The surface covered by this nanobody lay along the helices of a four helix bundle protein from Flavobacteriales, where hydrophobic side chains and glycines ran between a glutamine and a pair of aspartates.

Target sequence: MASQIFRSGTSIGSNVAEAQNAESKKDFIHKFKIAAKEADELQYWLKLCEQSQHYPTPDKLINDDLKSIIKIMSKIISSSKQG

Starting nanobody: EVQLVESGGGVVQPGGSLRLSCAASGFIFALYRMYWYRQAAGIERELIASISVSGTTDYVDSVKGRFTISRDNSENTMYLQMNSLRAEDTGLYYCASIFALGAYAGDEEYYYWGQGTLVTVSS

Predicted complex (target, then binder):
């Protein structure tokens, strides 16, 4: 559980960092969508763990952070397309 | 390039107040968990306050009720309001940040760090 969260968080963070250094708006959106997709996948994974009796219940703090990140990323992507 | 710049440190009498600021650039501030650390002479840096991307705060017991961490994502700035200051609060105050999900690695190696701002509480 912690190892998978660490790997997913590192991957999402790496794609966010790459987007922050993007050379074009199109490149930014592409990198950011990859990060957003990975965040959505992690959220789904945590929901499965939450409802399973075979896995530890995920920490409320990580669920809250992930929910906020997904909302923020979605807003950034939407604004970038409009802009 | 990532930068964290602390300001607001100074000399203050016991019982006084200071407000520290941490101005951030080079990253999407809203996606990052933010921290205040302090370091007294001859002691390891200690975490004193944190604020998550969702706004959840946490404090070490020695500062609870006296210090308030906050963030303003529109200004890319984190704050530390320090009230009822004591001599033992003297030290170098650092801001730090990490991508929110990276915080679960538990390793400060991945943090971005500021240079620190000095707070001196003396009678």
């Amino acid at each position: 559980m912690a190892s998978q969260i660490f790997r997913s968080g590192t991957s999402i963070g790496s794609n966010v960092a790459e987007a922050q250094n993007a050379e074009s708006k199109k490149d930014f959106i592409h990198k950011f969508k990859i990060a957003a997709k990975e965040a959505d996948e992690l959220q789904y994974w945590l929901k499965l763990c939450e409802q399973s009796q075979h896995y530890p219940t995920p920490d409320k703090l990580i669920n809250d952070d992930l929910k906020s990140i997904i909302k923020i990323m979605s807003k950034i992507i939407s604004s970038s397309k409009q802009g | 390039e990532v930068q964290l710049v602390e300001s607001g440190g100074g000399v203050v009498q016991p019982g006084g107040s200071l407000r520290l600021s941490c101005a951030a650039s080079g990253f999407i501030f809203a996606l990052y968990r933010m921290y205040w650390y302090r370091q007294a002479a001859g002691i390891e840096r200690e975490l004193i306050a944190s604020i998550s991307v969702s706004g959840t705060t946490d404090y070490v017991d020695s500062v609870k009720g006296r210090f308030t961490i906050s963030r303003d994502n529109s200004e890319n700035t984190m704050y530390l309001q320090m009230n009822s200051l004591r001599a033992e609060d003297t030290g170098l105050y650092y801001c730090a940040s990490i991508f929110a999900l990276g915080a679960y690695a538990g390793d400060e190696e991945y943090y971005y760090w500021g240079q620190g701002t000095l707070v001196t509480v003396s009678s």

Every structure and every judgement of binding here was computed, not measured. Residues are numbered sequentially along each chain, without an antibody scheme. Mutations were always in the binder, and each variant was built on and compared with the baseline, the best design up to that point.

Arg33Gln + Tyr111Phe was predicted to leave binding about the same and was not kept. In CDR1, Arg33 had formed a salt bridge with target Asp65, which glutamine only grazed, suggesting that the bridge was dispensable. Position 111 made no steady contact in either form.

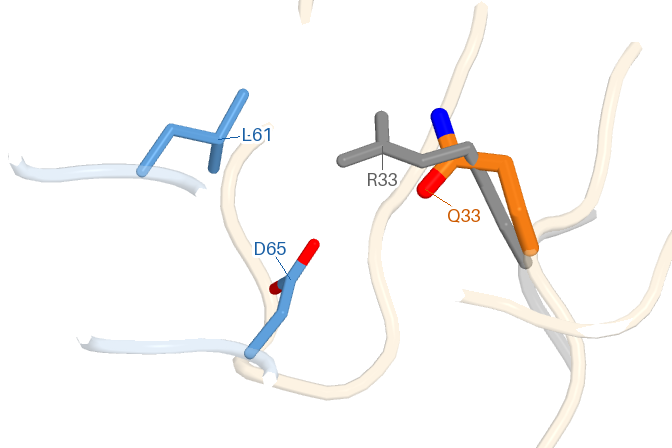
Arg33Gln near target Leu61 and Asp65, with the old side chain gray, the new one orange and target residues blue. Dashes in these pictures mark polar contacts in a single prediction; the text counts only contacts that most of the models share.

Phe27Ser + Arg33Tyr was predicted to destabilize the complex severely. It removed the same salt bridge and a faint contact with target Gln20, and the binder could not be placed reliably. Since the bridge had seemed dispensable, tyrosine's bulk or the loss of the Phe27 ring was a likelier cause.

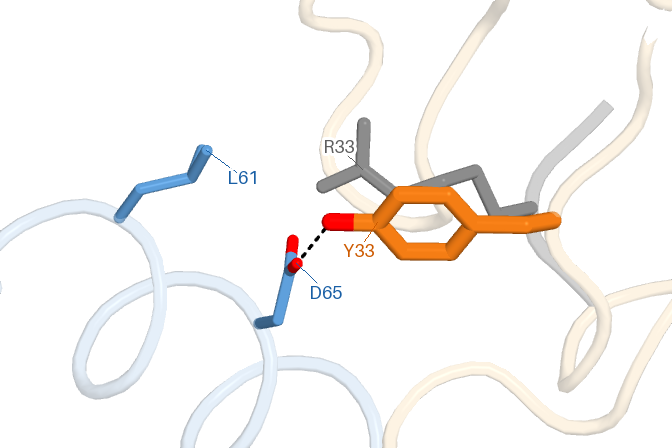
Arg33Tyr beside target Leu61 and Asp65.

Ser52His + Leu101Phe was expected to be a weaker binder. In CDR3, Leu101 had rested against target Gly9, Leu66 and Ile69, and phenylalanine also reached Ile5 and Ile62. In CDR2, His52 gained a hydrogen bond to target Asp65, while binder Val53 shifted from that aspartate to target Ser68. The larger side chains may have added contacts at the expense of fit.

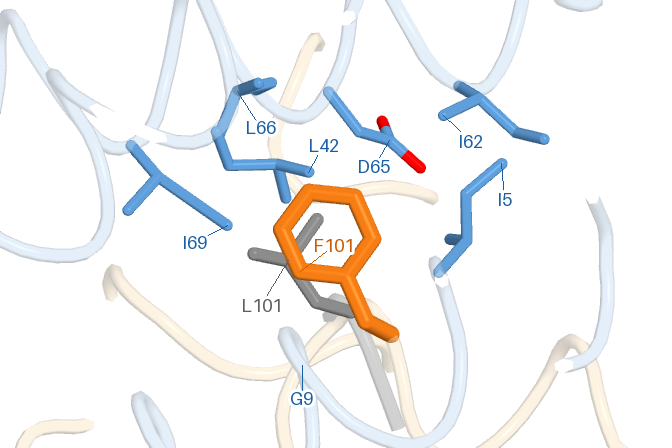
Leu101Phe among target Ile5, Gly9, Ile62, Leu66 and Ile69.

With Ile28Leu + Thr56Tyr, predicted binding hardly changed, and the baseline stood. Leu28 kept isoleucine's contacts with target Gln20 and Phe32 but lost target Phe28. Tyr56 stayed on target Leu61 and added hydrogen bonds to target Lys60 and Asp64. Loss and gain may have cancelled, or both may have mattered little.

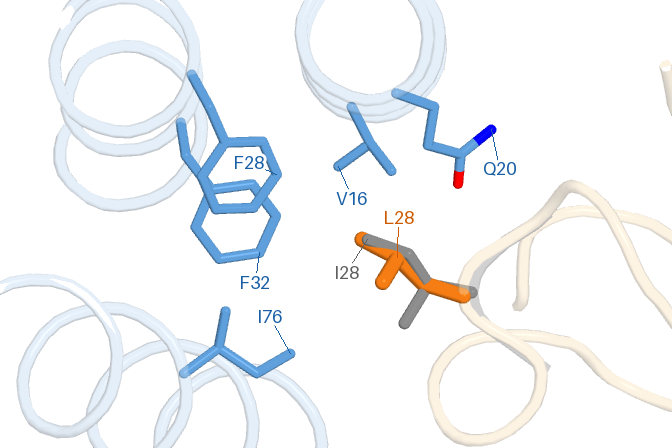
Ile28Leu near target Gln20, Phe28 and Phe32.

Ile28Leu + Tyr32Leu + Leu101Phe + Ala105Ile was predicted to impair binding greatly. No dependable bound arrangement emerged, so the new contacts were unknown. Tyr32 had only brushed target Gln20, while Ala105 had lain against target Phe6. Enlarging both 101 and 105 may have crowded CDR3.

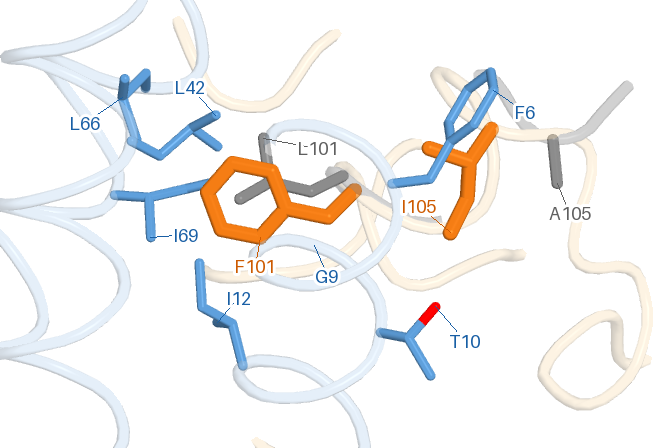
Leu101Phe and Ala105Ile with target Phe6, Gly9, Leu66 and Ile69.

Val53Arg + Ser54His was expected to give a much weaker binder. The original CDR2 residues had sat against target Asp65 and Asp64, respectively, and the variant had no convincing placement. Although arginine would complement those acids in charge, there may have been too little room for these large side chains.

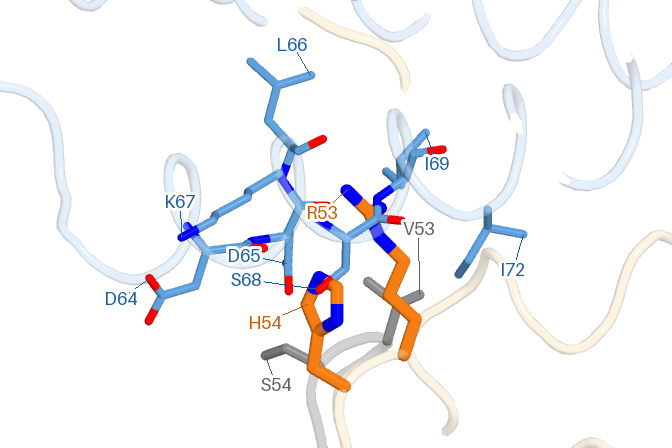
Val53Arg and Ser54His, laid onto the earlier design's pose, near target Asp64, Asp65 and Ser68.

Phe27Leu + Thr56Arg was predicted to improve binding and became the baseline. Position 27 still only grazed target Gln20, and Arg56 lay on target Leu61 as threonine had, but binder Tyr32 gained a hydrogen bond to Gln20. A small adjustment of CDR1, or positive charge near the target's aspartates, could have helped.

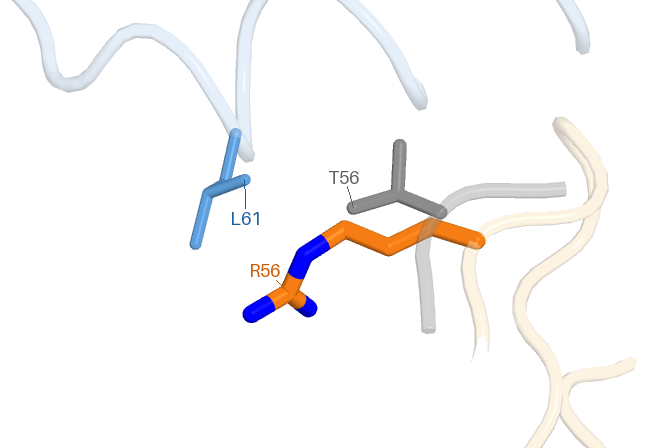
Thr56Arg beside target Leu61.

Ala30Met + Leu31Arg was predicted to destabilize the complex greatly. In CDR1, Ala30 had touched target Ile72, and Leu31 had nestled among target Val16, Phe32, Ile69, Ile72 and Met73. The variant's position was uncertain, but burying a charge in such a hydrophobic pocket would probably be costly.

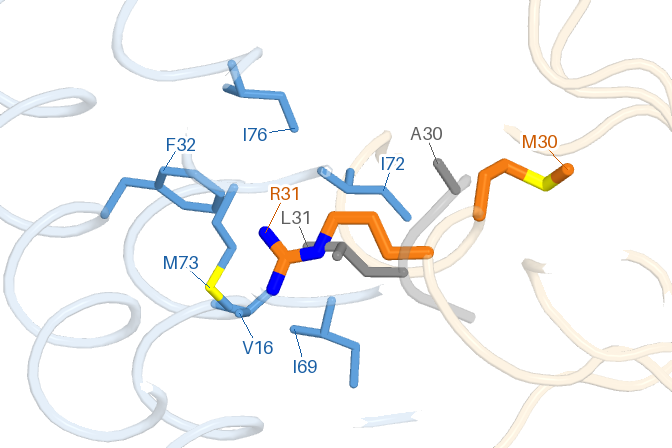
Leu31Arg and Ala30Met, laid onto the earlier design's pose, among target Val16, Phe32, Ile69, Ile72 and Met73.

For Gly26Asn + Ala100Val, the prediction was impaired binding. Position 26 lost its backbone hydrogen bond to target Gln20, and position 100 left target Ile69, barely reaching Asp65. Binder Tyr104 also lost hydrogen bonds to target Leu61 and Asp65, suggesting that the branched valine had displaced CDR3.

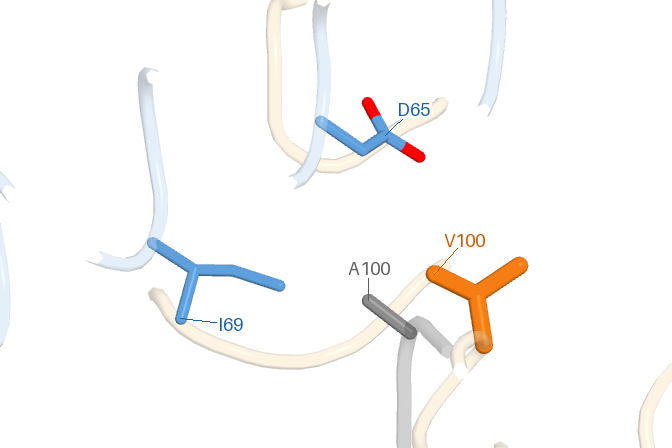
Ala100Val near target Asp65 and Ile69.

Leu27Phe + Ile98Thr was expected to bind about as well as the baseline, which stayed in place. The restored phenylalanine skimmed target Gln20, and position 98 had no steady contact. Binder Tyr32 lost its hydrogen bond and Ala100 its packing at little apparent cost, hinting that Arg56 had mattered more than Leu27 in the earlier gain.

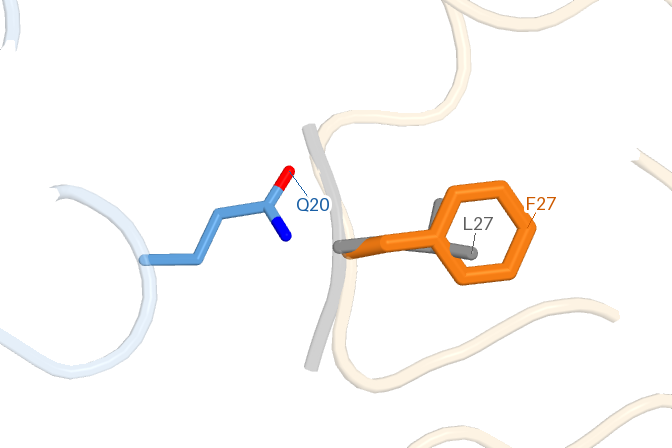
Leu27Phe beside target Gln20.

Ile28Leu + Phe99Gln was expected to be a far weaker binder. Ile28 had rested on target Gln20, Phe28 and Phe32, and Phe99 in CDR3 had covered target Ile12, Gly13 and Val16. The modelled complex was too uncertain to show the new contacts. Because Ile28Leu had been tolerated in one earlier pairing, the likelier cause was trading an aromatic ring for a polar amide over a nonpolar patch.

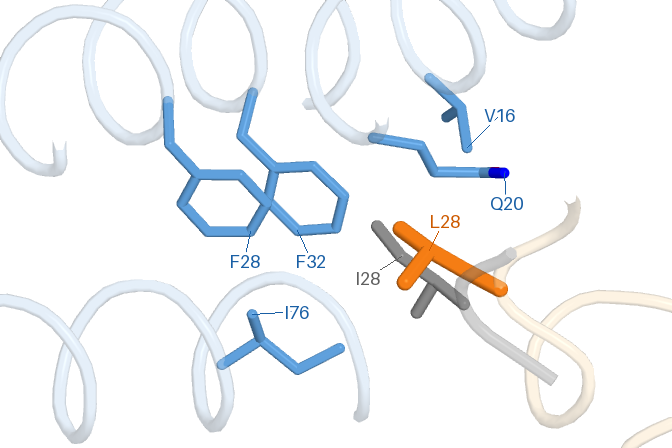
Ile28Leu near target Val16, Gln20, Phe28 and Phe32.

Gly102Leu + Glu109Lys was predicted to stabilize the complex, and both mutations were carried forward. Where glycine had made no lasting contact, Leu102 covered target Phe6, Gly9 and Thr10, and binder Tyr110 also settled against Phe6. A helix glycine leaves a hollow that leucine can cover, which plausibly contributed. Position 109 made no steady contact, though its charge reversal might have acted indirectly.

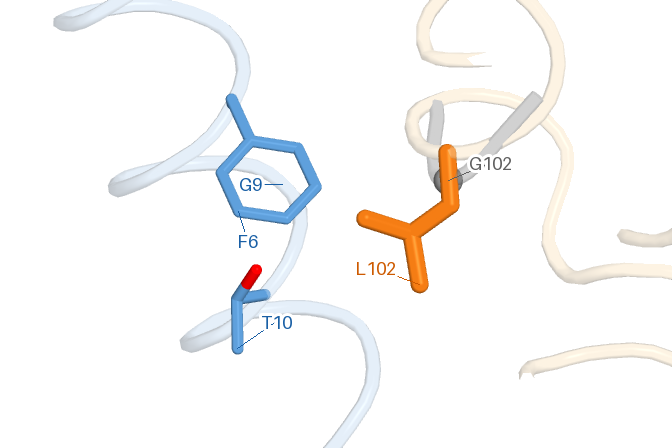
Gly102Leu with target Phe6, Gly9 and Thr10.

Arg33Gln + Ser54Asn + Ala105Ser + Asp107Ser was expected to be a stronger binder and took over as the baseline. Ser54 had hydrogen-bonded to target Asp65, and asparagine, whose amide both donates and accepts, added bonds to target Ser68 and the Asp64 backbone. Arg33 had by then no steady contact to lose, Ser105 remained on target Phe6, and position 107 stayed unengaged. Asn54 offered the clearest explanation, although it was not tested alone.

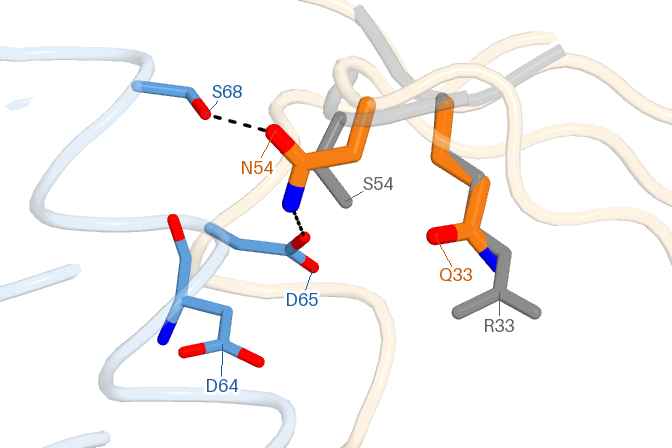
Ser54Asn and Arg33Gln near target Asp64, Asp65 and Ser68.

Leu31Tyr + Ala100Leu was predicted to impair binding severely. Leu31 had occupied the hydrophobic pocket and Ala100 had touched target Ile69 at its edge. With both enlarged, no reliable complex was found, perhaps because this region could not take the extra volume.

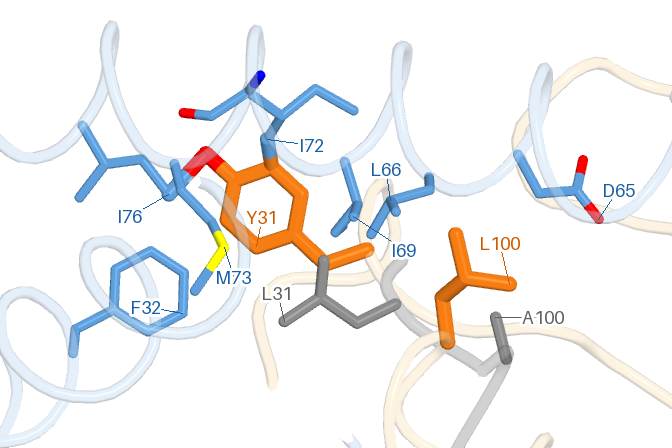
Leu31Tyr and Ala100Leu among target Phe32, Ile69, Ile72 and Met73.

From Ala30Val + Leu101Tyr, a far weaker binder was expected. Val30 kept alanine's contact with target Ile72. Tyr101 stayed on target Gly9 but exchanged Ile12, Leu66 and Ile69 for Ile5, Leu42 and Ile62. As with phenylalanine earlier, an aromatic ring seemed to fit between these helices less well than leucine.

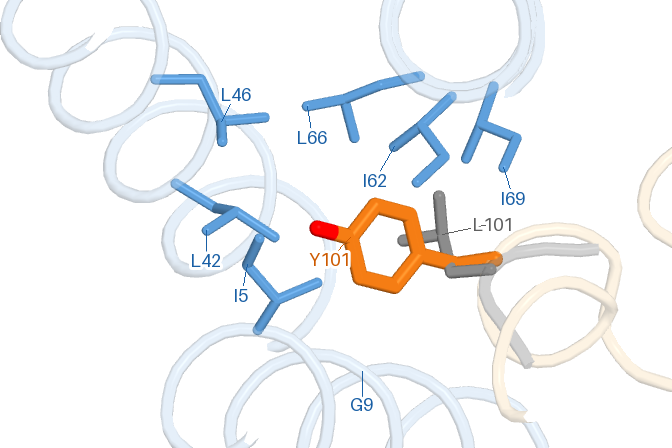
Leu101Tyr among target Ile5, Gly9, Leu42, Ile62, Leu66 and Ile69.

Gly26Asn + Ile28Asn + Phe99Arg + Tyr110Lys was predicted to destabilize the complex sharply. Ile28 had leaned on target Phe28 and Phe32, Phe99 on target Ile12, Gly13 and Val16, and Tyr110 on target Phe6 and Thr10. Polar and charged replacements probably suited these largely nonpolar patches poorly, though no trustworthy placement was available to show it.

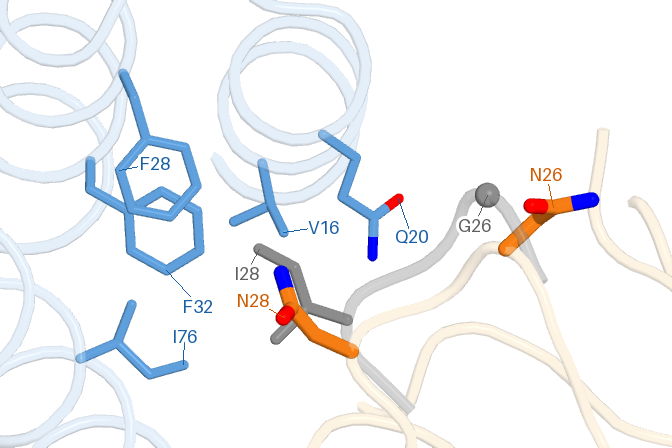
Ile28Asn and Gly26Asn near target Gln20, Phe28 and Phe32.

Phe99Trp + Leu102Val was predicted to impair binding. Trp99 kept phenylalanine's contacts, reached target Ile69 and hydrogen-bonded to the backbone of target Gly9, while Val102 touched the same residues as leucine. However, binder Ala100 lost Ile69, and Asn54 lost its bonds to target Asp64 and Ser68. The larger ring may have nudged the binder out of position.

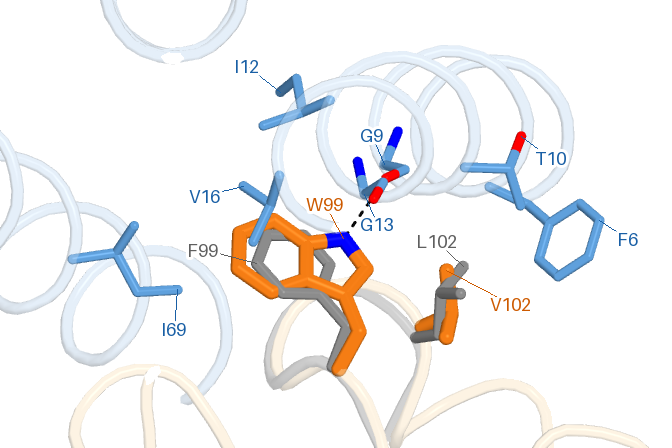
Phe99Trp and Leu102Val with target Phe6, Gly9, Ile12, Val16 and Ile69.

The best design overall carried Phe27Leu + Arg33Gln + Ser54Asn + Thr56Arg + Gly102Leu + Ala105Ser + Asp107Ser + Glu109Lys. It was expected to be a far stronger binder than the start, and its confidently modelled interface included a salt bridge from Arg56 to target Asp65.

Final nanobody: EVQLVESGGGVVQPGGSLRLSCAASGLIFALYQMYWYRQAAGIERELIASISVNGRTDYVDSVKGRFTISRDNSENTMYLQMNSLRAEDTGLYYCASIFALLAYSGSEKYYYWGQGTLVTVSS

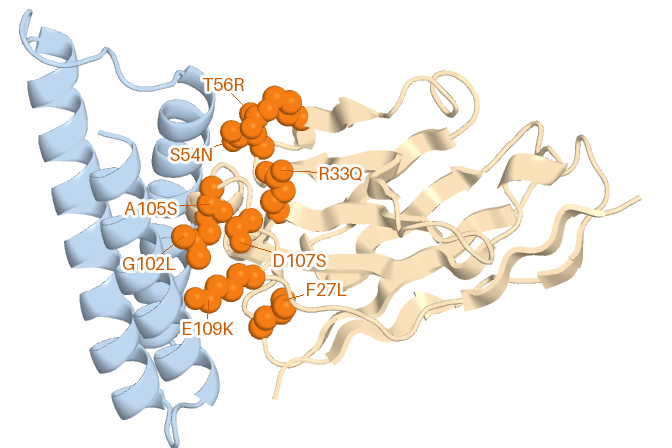
The final complex, with the target pale blue, the binder pale orange and side chains that differ from the start as orange spheres.

The predictions favored a closely fitted hydrophobic center on the binder: Ile28 against the target's phenylalanines, Leu31 in its pocket, Phe99 over target Gly13, Leu101 between the helices, and small alanines at 30 and 100. Leu102 and Tyr110 extended that cover to target Phe6. At the edges they favored polar partners, with the Gly26 and Ile28 backbones bonding to target Gln20, and Asn54, Arg56 and Tyr104 gathered around target Asp65. Because mutations always came in groups, the cautions remained inferences: avoid polar or charged side chains at 31 and 99, aromatic rings at 101, and extra bulk at 30, 31, 53, 99 and 100, even where it adds contacts.